# Building a minibinder against a putative quinol monooxygenase, one change at a time

The target is a putative quinol monooxygenase from Planomonospora, or possibly one domain of it. Every structure here is a computed model, and every effect on binding is a score from a computation, not a laboratory measurement.

Target sequence: MTDDTLLLRATFQIREEALEAFTDHARALVDAARSEKGVLSYEVLQDPDRPGRYVFLEEYADDDAMRTHMASELVQSYLRRLPRWLAAPATARVGGVRPLDRFSIDPA

Starting binder sequence: SALEVLEKAYEEMVEMIKKNSGNLSKEEVEEILAELKEQKELLKESIDDTTTPDEVRGRLFYLKIMVAYKLR

Here is the predicted structure of the unmutated complex.
């Protein structure tokens, strides 16, 4: 429990007319998050077959790290604007990742 | 109204915590409730005449996720 990381996967369908504003904010969020203590990874991914569909894949050392990230004005500004950018309901799944659940394979 | 959205969501989250706290100690439940109250009050302080209900719903999104995670 104490060594588990927090993995959050949030999915957003963004209106075509909001794409530029959304991607400007998303880029800023990613840039800021990569230098934050306790943010282990922070990626914004687009499904190539579904234009406007974006996935935020975020991993935090613990829930305190997530709370700190969420408290920033940059994140709060994003959250205030998000409902007007959405073409469909936003969804999210959250869970813990144990050390035993982490795997890798080395490159050749 | 923005304030009504906040207060209703707060009450709903308090009820969710109470209904889903079977694996938690009394101290753990009190800590979650205290943090929720603090976050609700901070959000309430930021509401003014220009704040829309949708802006509040947006800010509540991650708070609800964090509460659900603590109840695991």

1. E41D/K44R/S46T/R59L is predicted to render the binder more potent at binding the target than the starting design, so all four changes are carried forward. D41 and R44, on the binder's second helix, make no lasting contact with the target, just like the residues they replace. At the end of that helix, T46 gains two hydrogen bonds to the target's R80, one of them from its backbone. On the third helix, R59 had bonded to the target's Q76 but sat close to R80, another positive charge. L59 lies against both residues without that charge clash, which may be part of the gain, though the four changes were not tested apart.

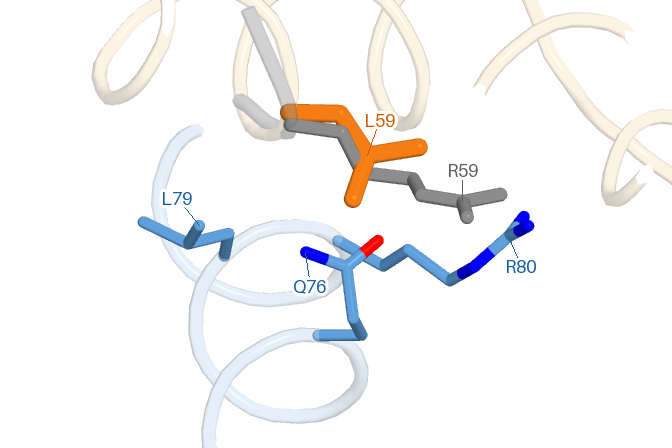
Close-up of R59L, with the old side chain in gray, the new one in orange and the target's Q76, L79 and R80 in blue. These views use one predicted model apiece and draw its polar contacts as dashes; a bond that most other predictions lack is treated as absent in the text.

2. As long as A68I is included, the binder is expected to underperform the best design so far, so A68 stays. This third-helix alanine makes only a slight contact with the target's V94, and the larger isoleucine loses even that. A plausible reading is that the bulkier side chain doesn't fit where a small one does.

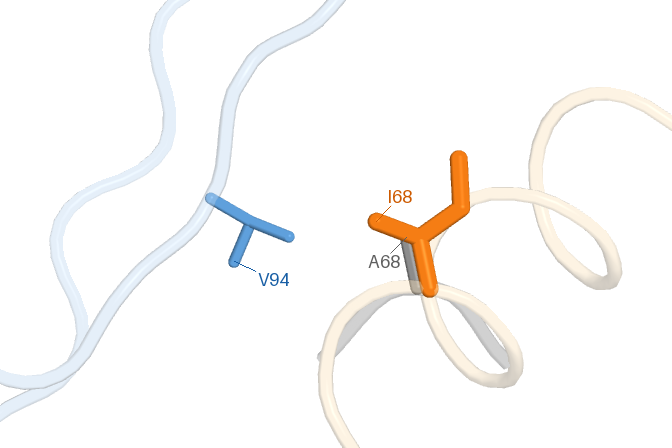
Close-up of A68I beside the target's V94.

3. According to the prediction, the E55D variant binds the target worse than the best design so far, and E55 is kept. On the third helix, E55 lies against the target's R80 and forms a salt bridge with it. D55 still touches R80, but its salt bridge shifts to R84. The binder's T52 also gains a hydrogen bond to R84, while T46 loses its backbone bond to R80. The charge is unchanged, so the shorter side chain of aspartate is the likely cause.

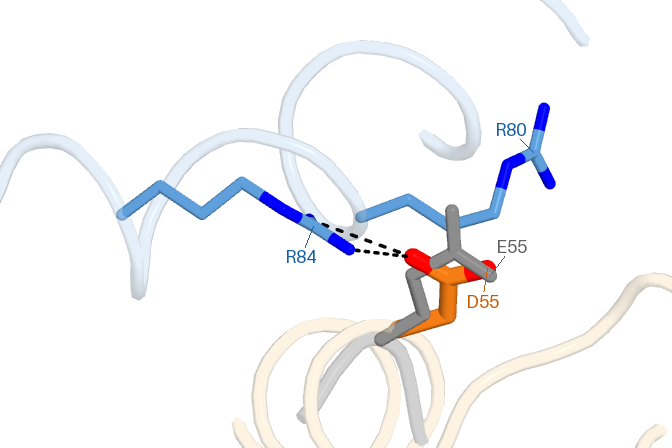
Close-up of E55D near the target's R80 and R84.

4. Bottom line on G58L/L59Y/Y69L/R72L: much poorer predicted binding, and none of the four is kept. In the best design so far, G58 grazes the target's L79 and P83, L59 covers Q76 and R80, Y69 reaches L6, D63, V94 and G95, and R72, in the loop after the third helix, rests on G95. With the changes, the model no longer places the binder with any confidence, so there are no new contacts to read and no single change can be blamed.

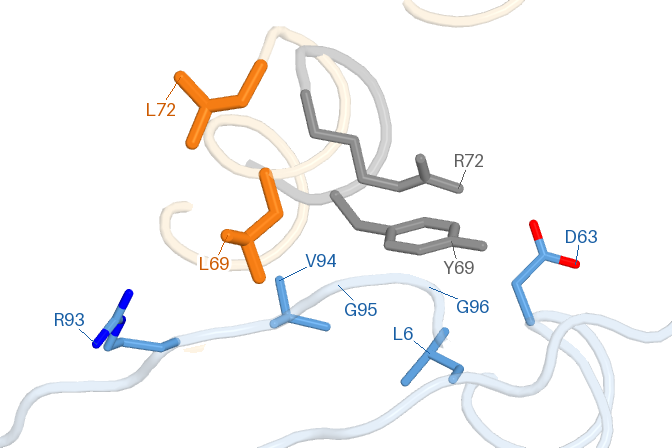
Close-up of Y69L and R72L, with the variant laid onto the earlier design's pose, near the target's L6, D63, R93, V94, G95 and G96.

5. Following E35N/L43I/I47V/G58A, the complex with the target is predicted to be less stable, so the best design so far stands. On the second helix, E35 forms a salt bridge with the target's R67; N35, which has no charge, only grazes it. I43 and V47 keep the slight contacts of their predecessors with Q76 and R80. A58 now rests on P83, and D54 and Y62 gain contacts too, with P83 and L8. These don't make up the difference, and the lost charge pairing at R67 may be one reason.

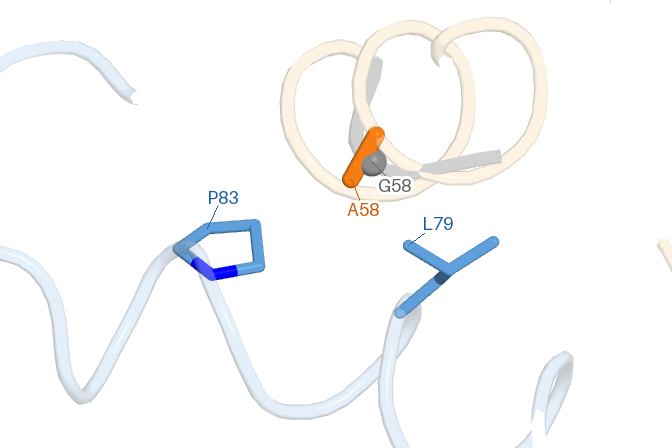
Close-up of G58A near the target's L79 and P83.

6. T51K is predicted to render the binder less potent at binding the target, and T51 remains. This loop residue makes a slight contact with the target's R80. K51 lies more fully against R80, yet T46 loses both of its hydrogen bonds to that arginine and E55 loses its salt bridge. Bringing a second positive charge up to R80 probably disturbs the partners already there.

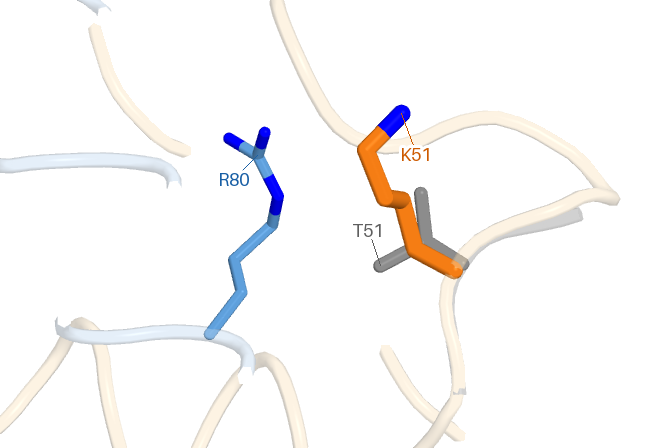
Close-up of T51K beside the target's R80.

7. As long as T46Y/L59T/K70H/R72Y is included, the binder is predicted to fall far behind the best design so far, and all four changes are dropped. They replace the hydrogen bonds of T46 to the target's R80, the cover L59 gives Q76 and R80, the salt bridge between K70 and D63, and the contact of R72 with G95. Again the model finds no placement it trusts, so the contacts can't show which loss matters most.

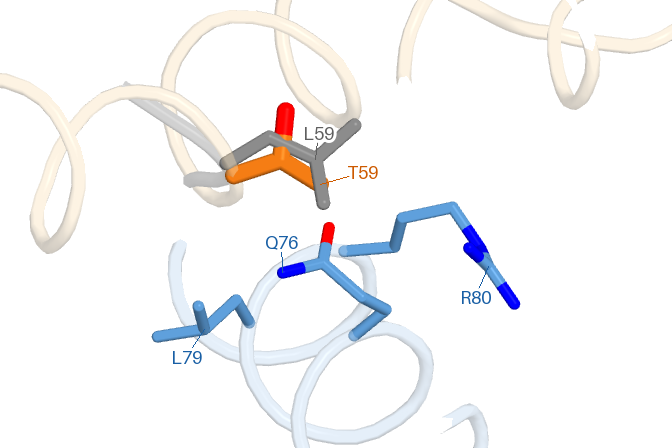
Close-up of L59T near the target's Q76, L79 and R80.

8. According to the prediction, the G58F/L59A/Y62F/R72Q variant binds the target much worse than the best design so far, which is left unchanged. Y62, on the third helix, lies against the target's M70; the other three positions have the contacts already described. No reliable placement emerges here either. Cutting L59 back to alanine would remove nonpolar surface near Q76 and R80, but this set can't separate that from the other changes.

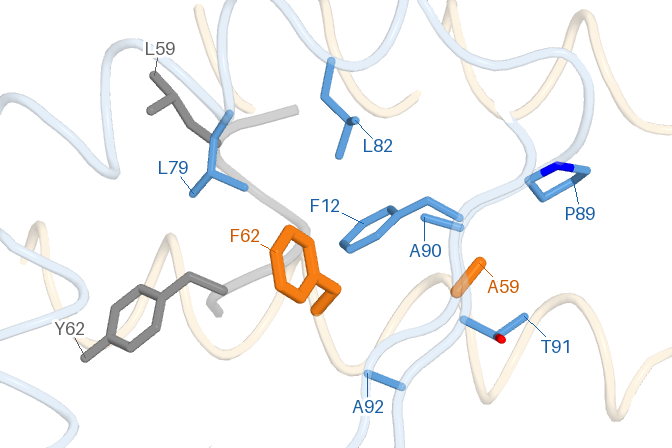
Close-up of Y62F and L59A near the target's F12, L79, L82, P89, A90, T91 and A92.

9. Bottom line on R72S: improved predicted binding, and S72 joins the best design so far. R72 rests on the target's G95, while the much smaller S72 makes no lasting contact. The contacts therefore don't explain the gain; they show only that the arginine's touch on G95 was not needed.

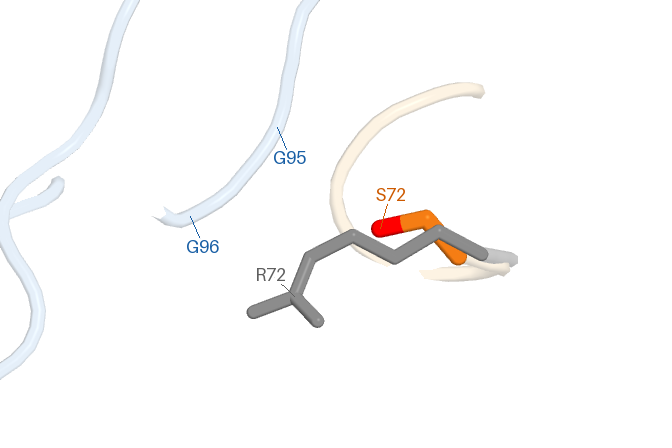
Close-up of R72S near the target's G95 and G96.

10. Following R57K, the complex with the target is predicted to be equally stable, and R57 is retained. On the third helix, R57 makes a slight contact with the target's P83, which K57 gives up. Both side chains are long and positively charged, and the contact was minor, so a small effect is plausible.

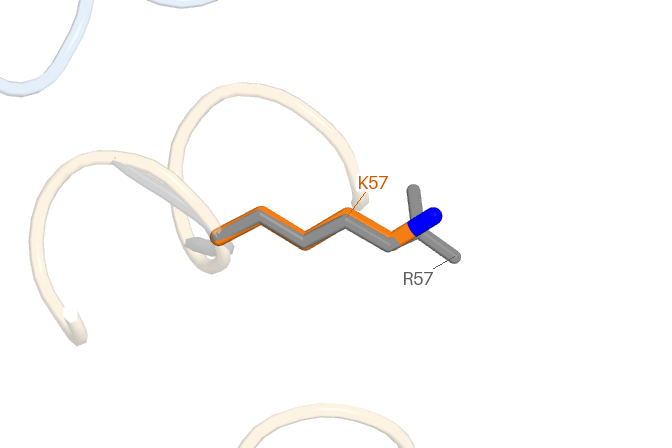
Close-up of R57K, where no target residue is close enough to be drawn.

11. E11K/E35D/T46S/R57K is predicted to render the binder less potent at binding the target, so nothing is carried forward. Position 11, on the first helix, makes no lasting contact before or after. E35 only grazes the target's R67 in the best design so far, and D35 restores a salt bridge. S46 keeps the backbone hydrogen bond to R80 but loses the other one, and F61 lets go of L79. The weaker hold on R80 may contribute, although the set doesn't isolate it.

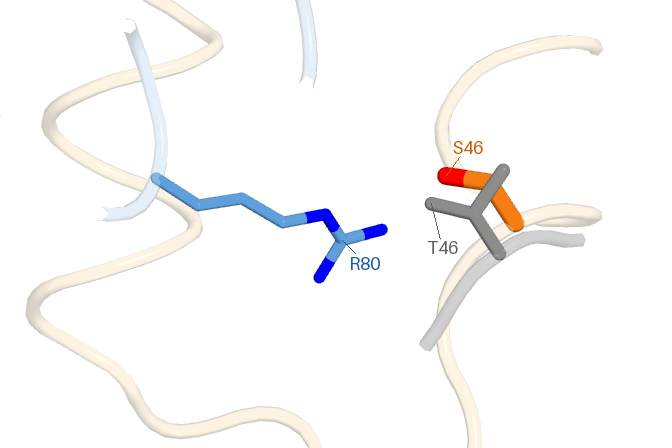
Close-up of T46S beside the target's R80.

12. As long as E35D/Y62G/K64R/Y69F is included, the binder is predicted to outbind the best design so far, and all four changes are kept. D35 forms a salt bridge with the target's R67. G62 retains only slight contact with M70 and L79, and R64, like K64, has no lasting contact. Y69 had touched L6, D63, V94 and G95; F69 sits against L6, L7, L8, M66 and V94. Losing the tyrosine's polar hydroxyl probably suits this largely nonpolar patch, though the gain belongs to the set.

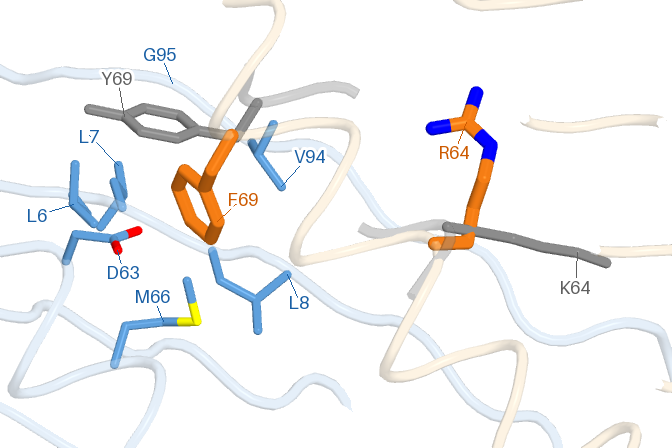
Close-up of Y69F and K64R near the target's L6, L7, L8, D63, M66, V94 and G95.

13. According to the prediction, the T46S/E55D/L59Q/F69Y variant binds the target much worse than the best design so far, which stays in place. S46 loses a slight contact with the target's R80, and D55 adds a salt bridge with R84. Q59 bonds to Q76 and still lies against R80. Y69 returns to L6, D63, V94 and G95, leaving L7, L8 and M66. New polar contacts don't offset the changes, perhaps because nonpolar cover is lost at 59 and 69.

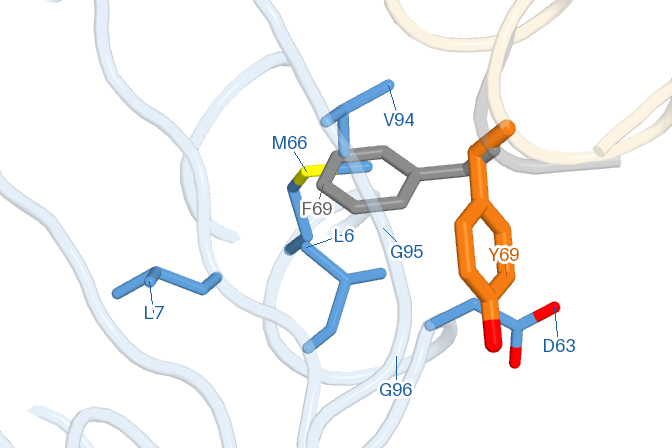
Close-up of F69Y near the target's L6, L7, D63, M66, V94, G95 and G96.

14. Bottom line on D35L/Q39F/R57E/M66A: much poorer predicted binding, and the best design so far is unchanged. L35 and F39 both lie against the target's R67, but the salt bridge from D35 is gone. E57 makes no lasting contact. On the third helix, the binder's M66 touches the target's M66 and R67; the smaller A66 reaches only the target's M66. Greasy side chains can't answer the charge on R67, which may explain part of the loss.

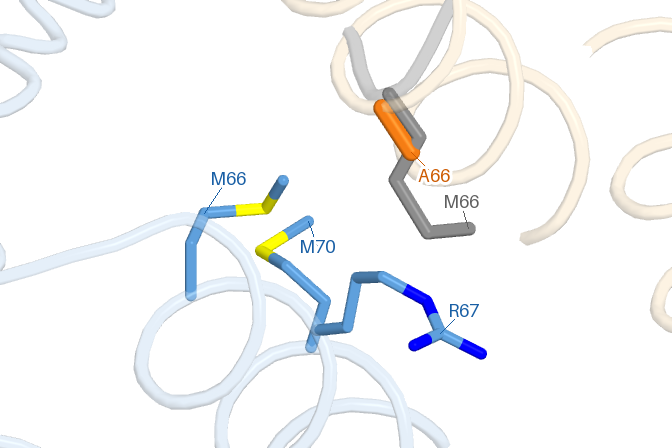
Close-up of M66A near the target's M66, R67 and M70.

15. Following L59G, the complex with the target is predicted to be far less stable, and L59 is kept. This change stands alone, so the loss belongs to it. L59 covers the target's Q76 and R80, whereas G59 only grazes L79. Nearby, F69 loses L7 and L8 and A68 loses V94, while D54, I65 and F69 pick up P83, V94 and D63. The simplest reading is that glycine has no side chain with which to cover the surface.

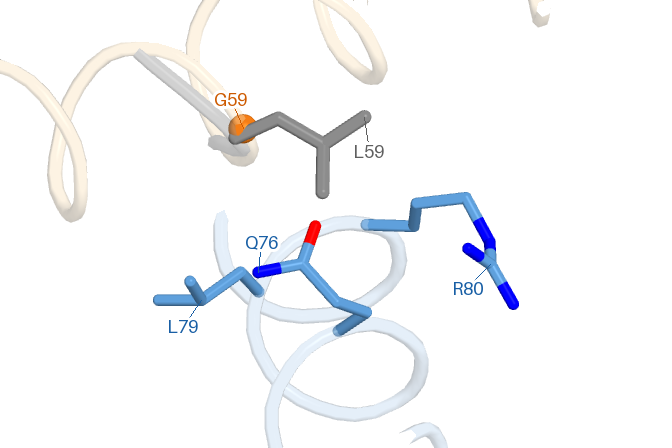
Close-up of L59G near the target's Q76, L79 and R80.

16. D35S/F61I/A68L/F69D is predicted to render the binder far less potent at binding the target, and none of it is adopted. S35 loses the salt bridge with the target's R67. F61 had rested on F12, A90, T91 and A92; I61 touches L79 instead. L68 only grazes V94, where A68 had a fuller contact. D69 keeps L6, M66 and V94 but sits close to D63, so repulsion between two negative charges is a likely contributor.

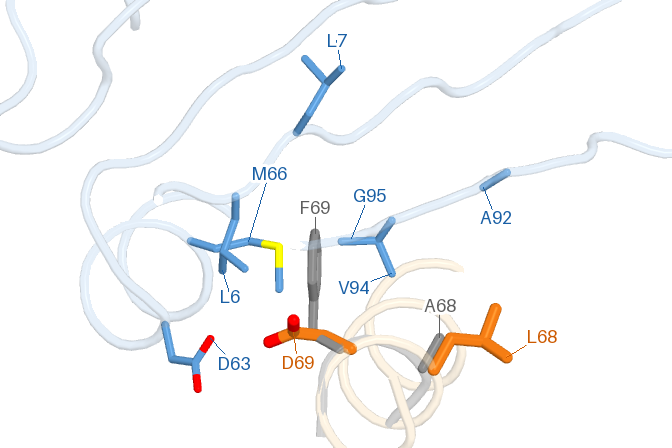
Close-up of F69D and A68L near the target's L6, L7, D63, M66, A92, V94 and G95.

17. As long as D54L/G62A/A68G/K70R is included, the binder is expected to underperform the best design so far, which is retained. L54 rests on the target's P83 and A62 on M70, both fuller contacts than before. G68, however, no longer touches V94, and F69 loses L7 and L8. R70, like K70, sits near the positive R67. Added contact at 54 and 62 doesn't compensate, and the missing side chain at 68 may be part of the reason.

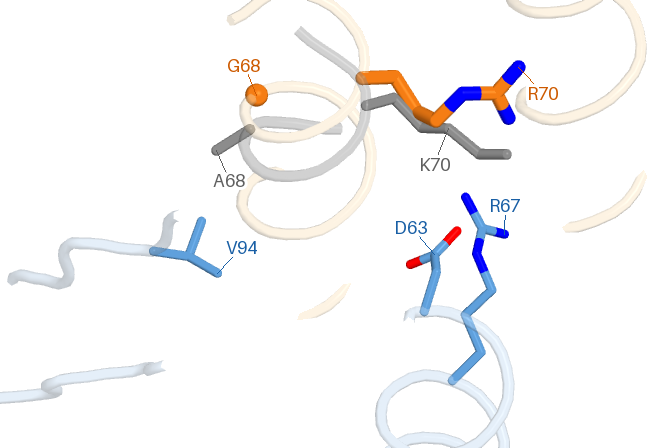
Close-up of K70R and A68G near the target's D63, R67 and V94.

The overall best is the design from step 12, predicted to bind far better than the starting one.

Final binder sequence: SALEVLEKAYEEMVEMIKKNSGNLSKEEVEEILADLKEQKDLLRETIDDTTTPDEVRGLLFGLRIMVAFKLS

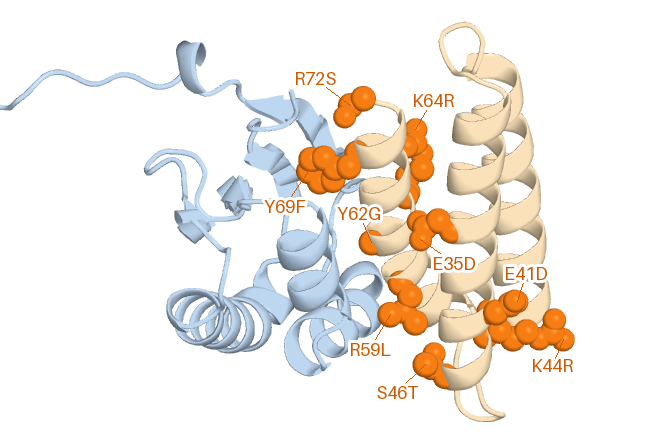
The whole final complex, with the target in pale blue, the binder in pale orange and the side chains that differ from the start shown as orange spheres.

What does this target want from a binder? The predictions favor a third helix that lays nonpolar side chains across it, with acids placed to meet its arginines. Position 59 gives the clearest lesson. Leucine covers Q76 and R80, glycine alone is very costly, and every set that put tyrosine, threonine, alanine or glutamine there also did far worse. At 69, a large aromatic without a polar group looks best, and a negative charge near D63 is best avoided. F61 and M66 appear to want their bulk, though each was changed only alongside others.

Position 68 favors alanine: isoleucine alone is worse, and sets with leucine or glycine also lose. Position 55 calls for glutamate, since the shorter aspartate alone is worse. An acid at 35 suits R67, and the sets that removed it all fell behind, but none tested it alone. Threonine at 46 seems to help hold R80, again without an isolated test. Avoid adding a positive charge at 51.

Some positions are more forgiving or less clear. Lysine does as well as arginine at 57, and serine improves on arginine at 72 for reasons the contacts don't show. Larger residues at 58 appear only in losing sets, so glycine is the cautious choice. Glycine at 62 came in with a winning set, but its own effect remains unknown. More contact is not a reliable guide by itself: K51 touches R80 more than T51 does, yet is predicted to bind worse.